Mutations in a nanobody against a Streptomyces ABM domain-containing protein

A glutamate on a helix of the target sits among aromatic side chains of the nanobody and takes a hydrogen bond from a threonine beside them. The target is an ABM domain-containing protein from Streptomyces. All structures and binding outcomes here are computed, and none has been tested experimentally.

Target sequence: MAGGYALVVRFTLRDSSAALQFDDLVAQTIEGIRTEAGTLVYAVHTPVDEPLVRVFYELYADRDAFEVHEDQVHTQRFLAAREVLLSNVEVTFLNELEDLSKRPGTEQS

Starting nanobody: EVQLLESGGGEVQPGGSLRLSCAASGFEFKKDSTSWYRQAPGKQREWVSIISRKKTHDYAESVKGRFTISRDNAKNTLYLQMSSLRAEDTAVYYCARGGSIKEDEGNKKFRTYWGQGTLVTVKP

In silico complex, binder last:
Amino acid sequence: MAGGYALVVRFTLRDSSAALQFDDLVAQTIEGIRTEAGTLVYAVHTPVDEPLVRVFYELYADRDAFEVHEDQVHTQRFLAAREVLLSNVEVTFLNELEDLSKRPGTEQS
Amino acid sequence: EVQLLESGGGEVQPGGSLRLSCAASGFEFKKDSTSWYRQAPGKQREWVSIISRKKTHDYAESVKGRFTISRDNAKNTLYLQMSSLRAEDTAVYYCARGGSIKEDEGNKKFRTYWGQGTLVTVKP
């Protein structure tokens, strides 16, 4: 039962203009996300050959940390404003198997 | 079963005011964020405003300072007070429930539920 709470989200944008607007919206949102102590990973990707797709991997310390993230005004704005840019969203919720995982870390000198 | 019903639209002169209402049912209104969107003729639907379950709020830049979103959890009602209205505010206004991802049993896709809309016309 140990481990974080995570999700993978696949966004498909309507067109190239929507994709640019989506990236700008993410840029506006990420600064607030970086202040969230319980958000351990928030990684934004494009698939190698799908320019209208964005894949997010998100790792939270636990379910409560995810709910704190969801309650932030920067998150609520992102969720609302992105809606008109998307043609599809797919979400997979994940229980992290912490013993089988390597999380990002800081090398200590 | 999620139902959203907008009202309060109408015709108004530039500089005028209107208050839109959205009656919500079929979900726990007080536990969700709710939003206003609008769609002008021939244009894409755009986000206008959001209010969270904790009553924090934000607005699209084009309406900041002129529109105020609020909610009444006892009445399951979302409001949009519009003032200093301009011709470019002419649109069908929709309330919406959504804008979050919630775990359910099994996989759950993000989903936004829309009302039928209420027309606001600001005369030129």

Numbering runs sequentially along each chain, without an antibody scheme. The glutamate is target E83, surrounded by binder Y37, F110, T112 and W114. Binder S33, I50 and S52 gather around target Q76, while the CDR3 loop reaches the target strand carrying V89, V91 and F93. Each mutant is built on the best design so far, called the baseline.

The first mutant combines R53K, I101T, E103D and F110P. In the baseline, R53 pairs with target D71, I101 rests on target V91 and F93, E103 meets target Y5, R63 and F93, and F110 covers target E83 and V89. If these mutations are introduced, binding is predicted to weaken, so they are dropped. The mutant cannot be placed reliably on the target. Shortening several CDR3 side chains together may cost too much contact, but no single mutation can be blamed.

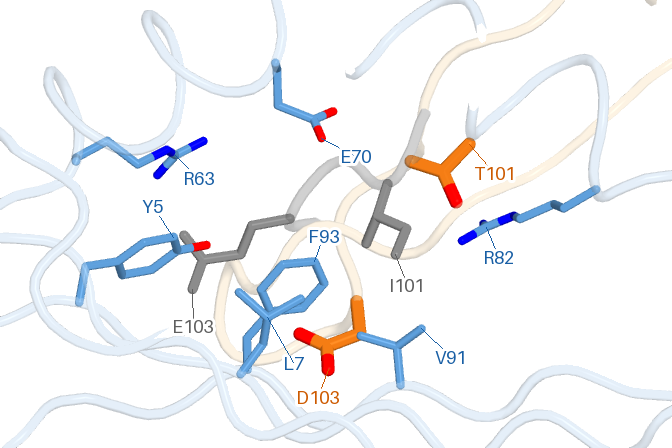
I101T and E103D are laid onto the earlier pose near target Y5, R63, V91 and F93, with old side chains gray, new ones orange and target residues blue. In every panel, a dashed line is a polar contact in that particular model; the text goes by what most predictions agree on, which may be fewer bonds.

K102R changes a CDR3 lysine that only grazes target F93. Introducing it is expected to leave binding intact, and the baseline stays. The arginine grazes F93 too, as suits a swap between long, positive side chains. Elsewhere, binder T56 gains contact with target V73, and binder Y37 loses its packing against target E83.

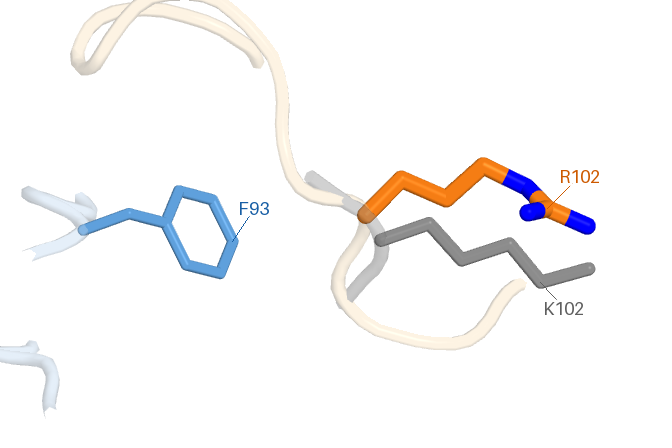
K102R is shown beside target F93.

K102H replaces the same lysine at the edge of target F93. The variant is a predicted draw, with no gain and no loss, and is not kept. Histidine brushes target E70 and F93, apparently too lightly for its ring to add useful packing.

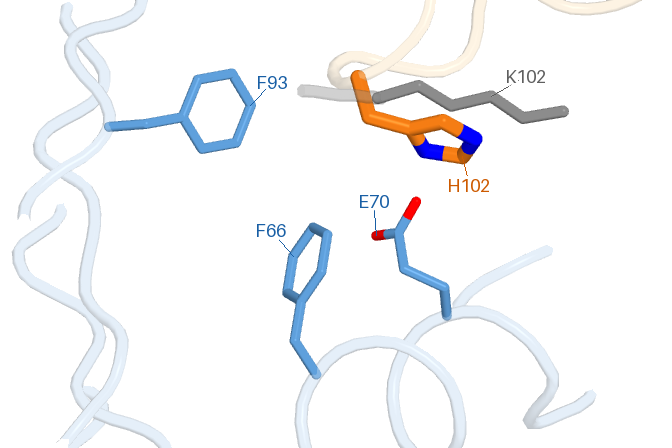
K102H is shown with target F66, E70 and F93.

K54N alters a CDR2 lysine that lies against target D71 and forms a salt bridge with it. The predicted affinity roughly equals that of the baseline, which stands. Asparagine holds no lasting contact, while binder T56 settles against target V73. The bridge seems dispensable, perhaps because water competes well for surface charges.

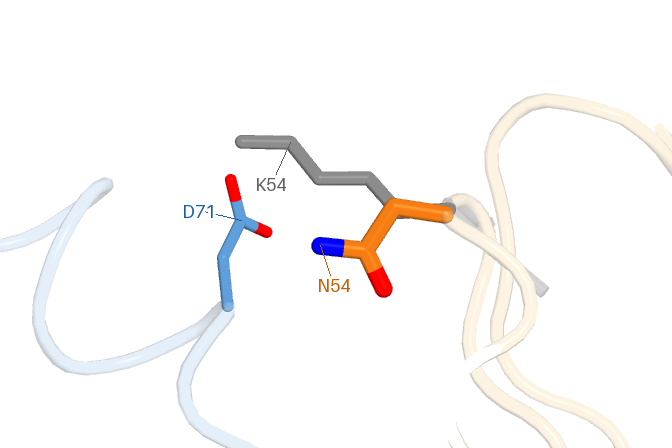
K54N is shown beside target D71.

N107D puts a negative charge at a CDR3 position with no stable hold on the target. If it is introduced, computed binding stays about the same, and N107 remains. The aspartate skims target V89 and binder F110 picks up target V91, neither evidently enough to matter.

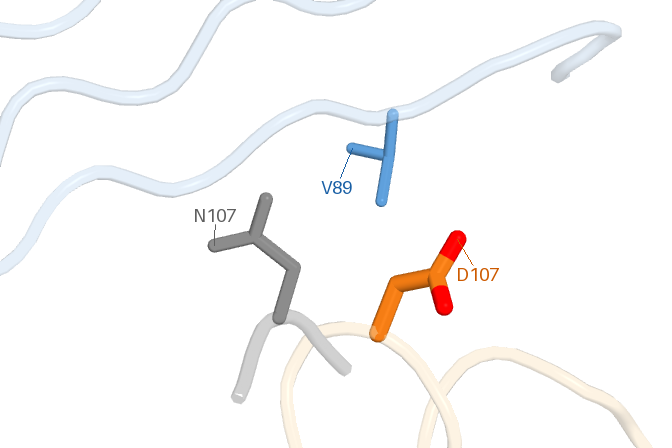
N107D is shown near target V89, with the old binder laid onto the new pose.

T56F, G99I, S100Q and F110R come together. Of the old residues, T56 brushes target V73, G99 and S100 brush target L79, and F110 sits against target E83 and V89. Introducing the set leaves modeled binding about level, and it is set aside. F56 now leans on target V73, I99 and Q100 make no lasting contact, and R110 approaches the likewise positive target R82. Added packing may offset the repulsion and the lost ring.

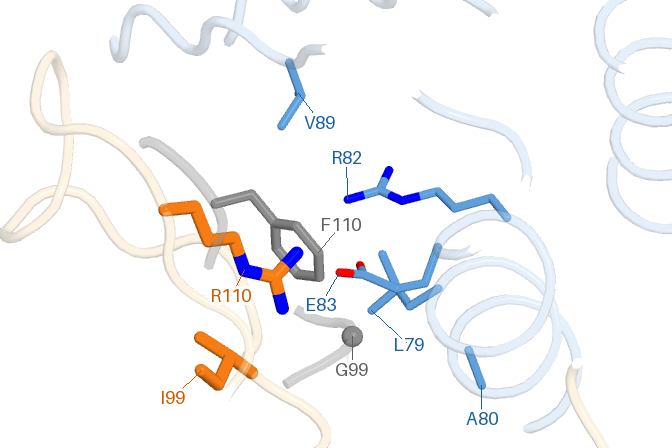
F110R and G99I are shown with target L79, R82, E83 and V89.

The next mutant carries S33A, I101T, K102E and K109G. S33 hydrogen-bonds to target Q76, I101 covers target V91 and F93, and the lysines lightly touch that strand. This variant is a drop, predicted to bind worse. No dependable pose emerges. Alanine cannot make the serine's side-chain hydrogen bond, which is one plausible cost among several.

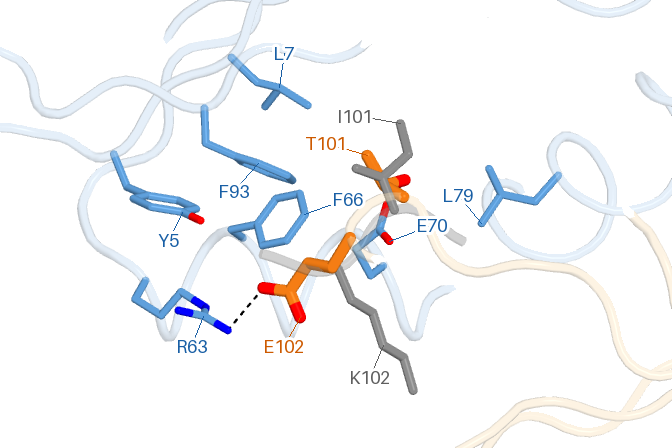
I101T and K102E are shown with target F66, E70 and F93.

K54S, G99L, K102R and K108G replace the lysine paired with target D71 and residues at the fringe of target L79, V91 and F93. Their computed affinity about matches the baseline's, so none is retained. S54 lets go of target D71, and L99 and R102 make only glancing contacts. G108 forms a backbone-to-backbone hydrogen bond with target V91, and binder N107 bonds to the backbone of target F93. Glycine may let the loop approach the strand, though with no net benefit here.

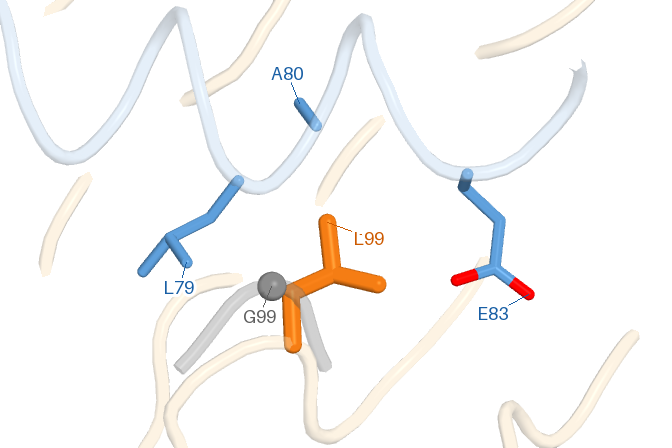
G99L is shown with target L79, A80 and E83.

I50V removes one carbon from a CDR2 side chain pressed against target Q76 and A80. If it is introduced, binding is predicted to improve greatly, and this mutant becomes the baseline. Valine touches the same residues, so its contacts do not explain the gain. Possibly the smaller side chain lets the target helix seat more comfortably.

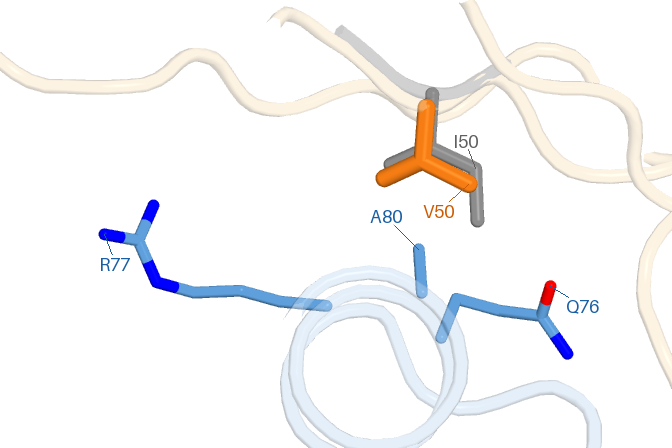
I50V is shown with target Q76, R77 and A80.

F29I, H57T, F110P and T112A are made on this V50 baseline. F29 has no regular partner, H57 grazes target V73, F110 rests on target R82 and V89, and T112 hydrogen-bonds to target E83. Introducing them is expected to leave binding intact, and they are not carried forward. P110 lies against target V89 and V91, A112 bonds to target E83 through its backbone, and the backbone of binder G99 bonds to target R82. These contacts may stand in for the lost ring and hydroxyl.

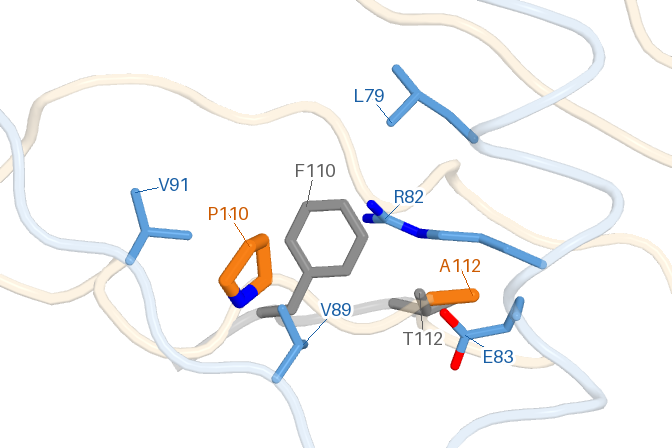
F110P and T112A are shown with target R82, E83, V89 and V91.

V50Q, H57M, Y59E and I101L follow. V50 sits on target Q76 and A80, H57 skims target V73, the Y59 backbone bonds to target R77, and I101 meets target F93. The variant is a drop, with far worse predicted binding. Its placement is too uncertain to read contacts. A longer, polar side chain at the sensitive position 50 is a reasonable suspect, though it is not tested alone.

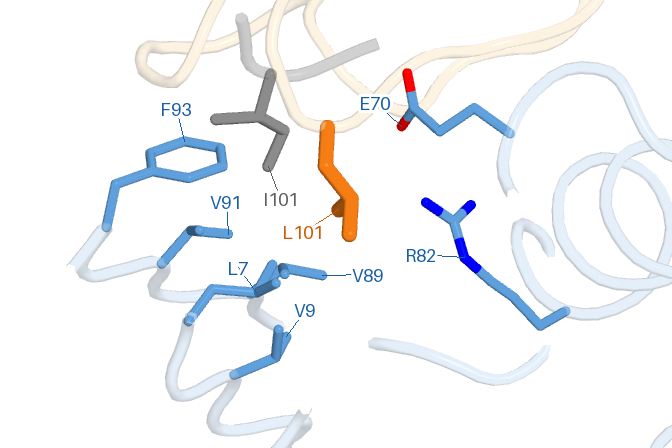
I101L is shown with target L7, V91 and F93.

S33D, V50P, S52A and I101R change the cluster around target Q76 and the isoleucine on target F93. The predicted affinity trails the baseline's by a wide margin, and the mutant is discarded. Again there is no trustworthy pose. Proline could distort the binder's strand, and either new charge could be costly to bury.

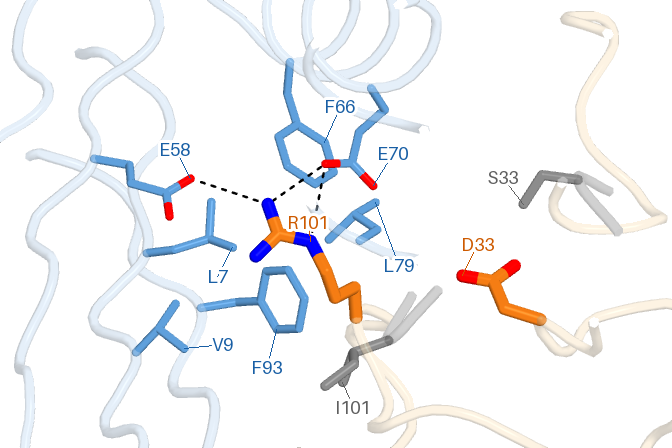
I101R and S33D are shown in a view that includes target L7, F66, E70, L79 and F93.

K109G removes a CDR3 side chain with no persistent target contact. If it is introduced, binding is expected to stay about the same, and the baseline holds. Glycine makes no contact either. Binder V50 slips off target Q76 and binder R53 loses a salt bridge to target E67, which suggests that neither contact is decisive.

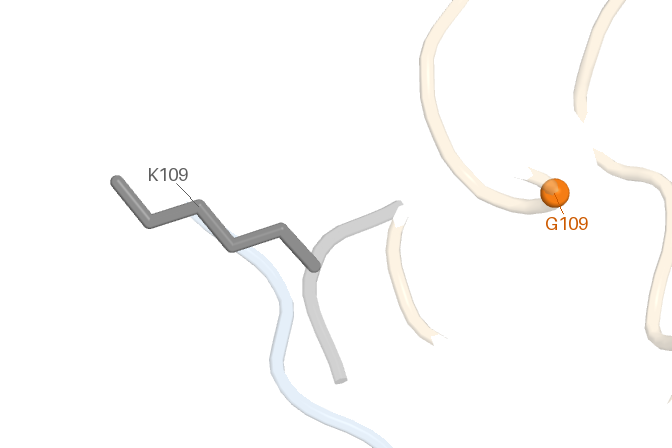
K109G is shown with the old binder laid onto the new pose and no target residue near enough to draw.

T56S, G98I, K102R and R111Q form the next mutant. T56 brushes target D71 and V73, K102 now pairs with target E67, and G98 and R111 have no regular partners. Introducing them raises predicted binding, and all four join V50 in the baseline. I98 lies against target L79 and A80, and R102 against target F66, while S56 and Q111 behave like their predecessors. New hydrophobic contact at position 98 is an attractive explanation, since K102R alone is neutral in the starting design, but the credit belongs to the set.

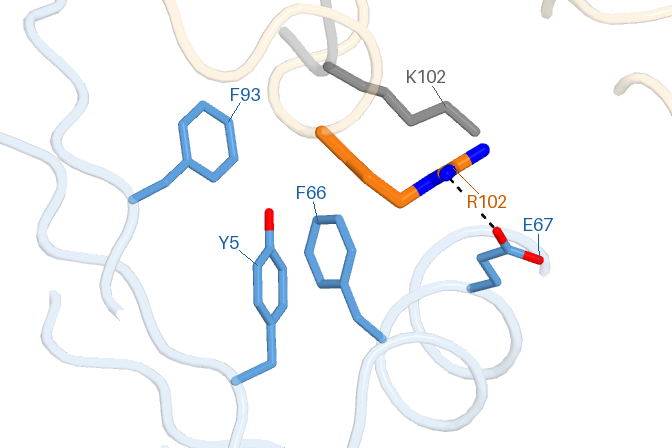
K102R is shown with target Y5, F66, E67 and F93.

S33G, V50Y, S56K and E105P are tried on that baseline. S33 bonds to target Q76, V50 rests on target A80, S56 grazes target D71 and V73, and E105 has no fixed partner. This variant is a drop, computed to bind far worse. Y50 spreads over target Q76, R77 and A80, K56 reaches target V73, and P105 makes only faint contacts. G33 loses the hydrogen bond, binder S52 leaves target Q76, and binder K54 leaves target D71. The bulky tyrosine may wedge the surfaces apart, although the missing serine could matter as well.

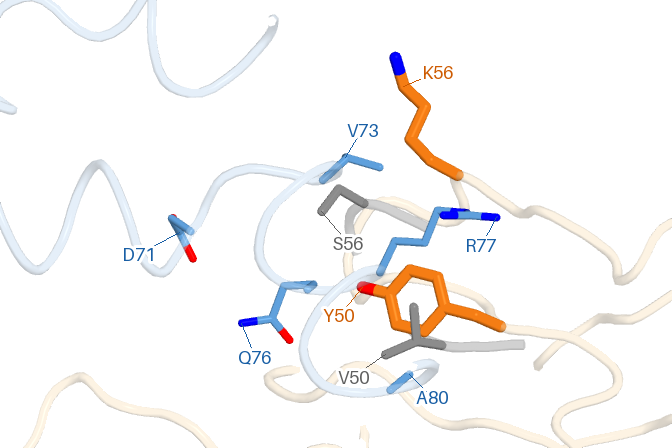
V50Y and S56K are shown with target D71, V73, Q76, R77 and A80.

S52I enlarges a CDR2 serine tucked against target Q76. Its modeled affinity falls far below the baseline's, so serine stays. Isoleucine touches both V73 and Q76 of the target, but binder K54 parts from target D71 and the binder Y59 backbone loses its bond to target R77. Since K54N gives up the same bridge harmlessly, the likelier cause is a branched side chain crowding CDR2 out of position.

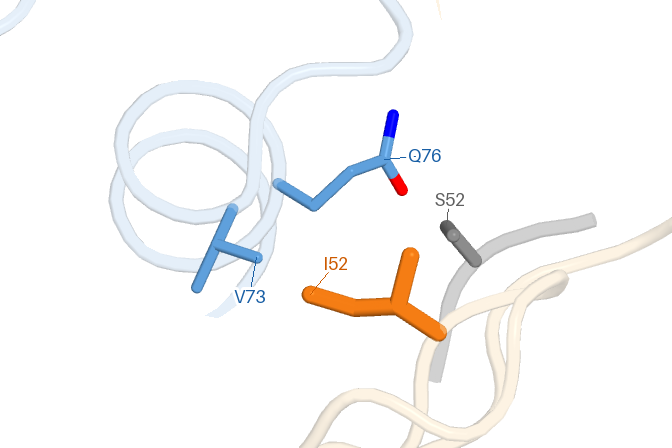
S52I is shown with target V73 and Q76.

I101T, now alone, changes an isoleucine nestled among target L7, V91 and F93. If it is introduced, predicted binding stays about the same, and I101 is retained. Threonine keeps target F93 and hydrogen-bonds to target E70, while binder F110 loses target V91. The polar bond may repay the lost packing, and the earlier losses involving I101T may owe more to its companions or their baseline.

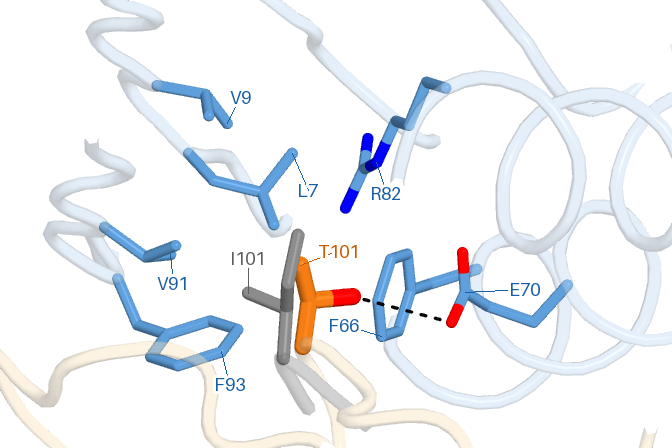
I101T is shown with target L7, E70, V91 and F93.

S56R, Y59V, R102S and F110D span CDR2 and CDR3. S56 skims target D71 and V73, the Y59 backbone bonds to target R77, R102 leans on target F66, and F110 covers target R82, V89 and V91. Introducing them leaves computed binding about unchanged, and the baseline stays. R56 settles on target V73, V59 and D110 disengage, and S102 only grazes target F93. Compensation may come from binder K109, which now pairs with target E83 and touches target V89, and from binder E103 bonding to target Y5. Binder K64 also no longer sits near the like charge of target R77.

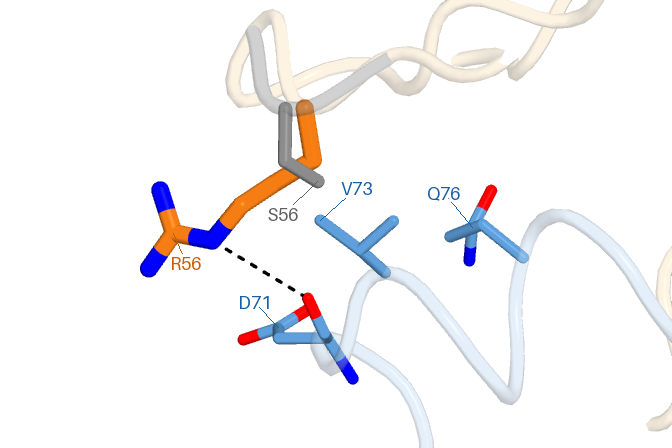
S56R is shown with target D71, V73 and Q76.

The best design overall carries I50V, T56S, G98I, K102R and R111Q. It is predicted to bind far better than the start, with moderate confidence in its modeled interface.

Final nanobody: EVQLLESGGGEVQPGGSLRLSCAASGFEFKKDSTSWYRQAPGKQREWVSVISRKKSHDYAESVKGRFTISRDNAKNTLYLQMSSLRAEDTAVYYCARIGSIREDEGNKKFQTYWGQGTLVTVKP

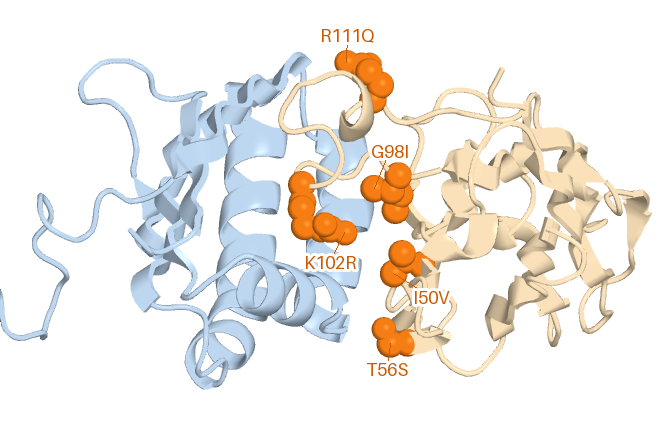
The final complex is shown with the target pale blue, the binder pale orange and the side chains that differ from the start as orange spheres.

The predictions favor compact side chains facing target Q76 and A80: valine at binder position 50 and serine at 52, probably with the hydrogen-bonding serine at 33, which is never changed alone. They also favor the set that places hydrophobic I98 on target L79 and A80 and R102 on target F66. Binder Y37, R45, W47, D58 and W114 line the target helix from R77 to V84, though no mutant tests them.

Along the target strand the predictions are more permissive. Binder position 101 accepts isoleucine or threonine against target F93, and F110 can be replaced in some combinations. The K54 salt bridge in CDR2 also appears optional. What the predictions discourage is bulk at position 52 and, less certainly, large, polar or proline residues at 50. Near target Q76, a close fit appears to count for more than added contact.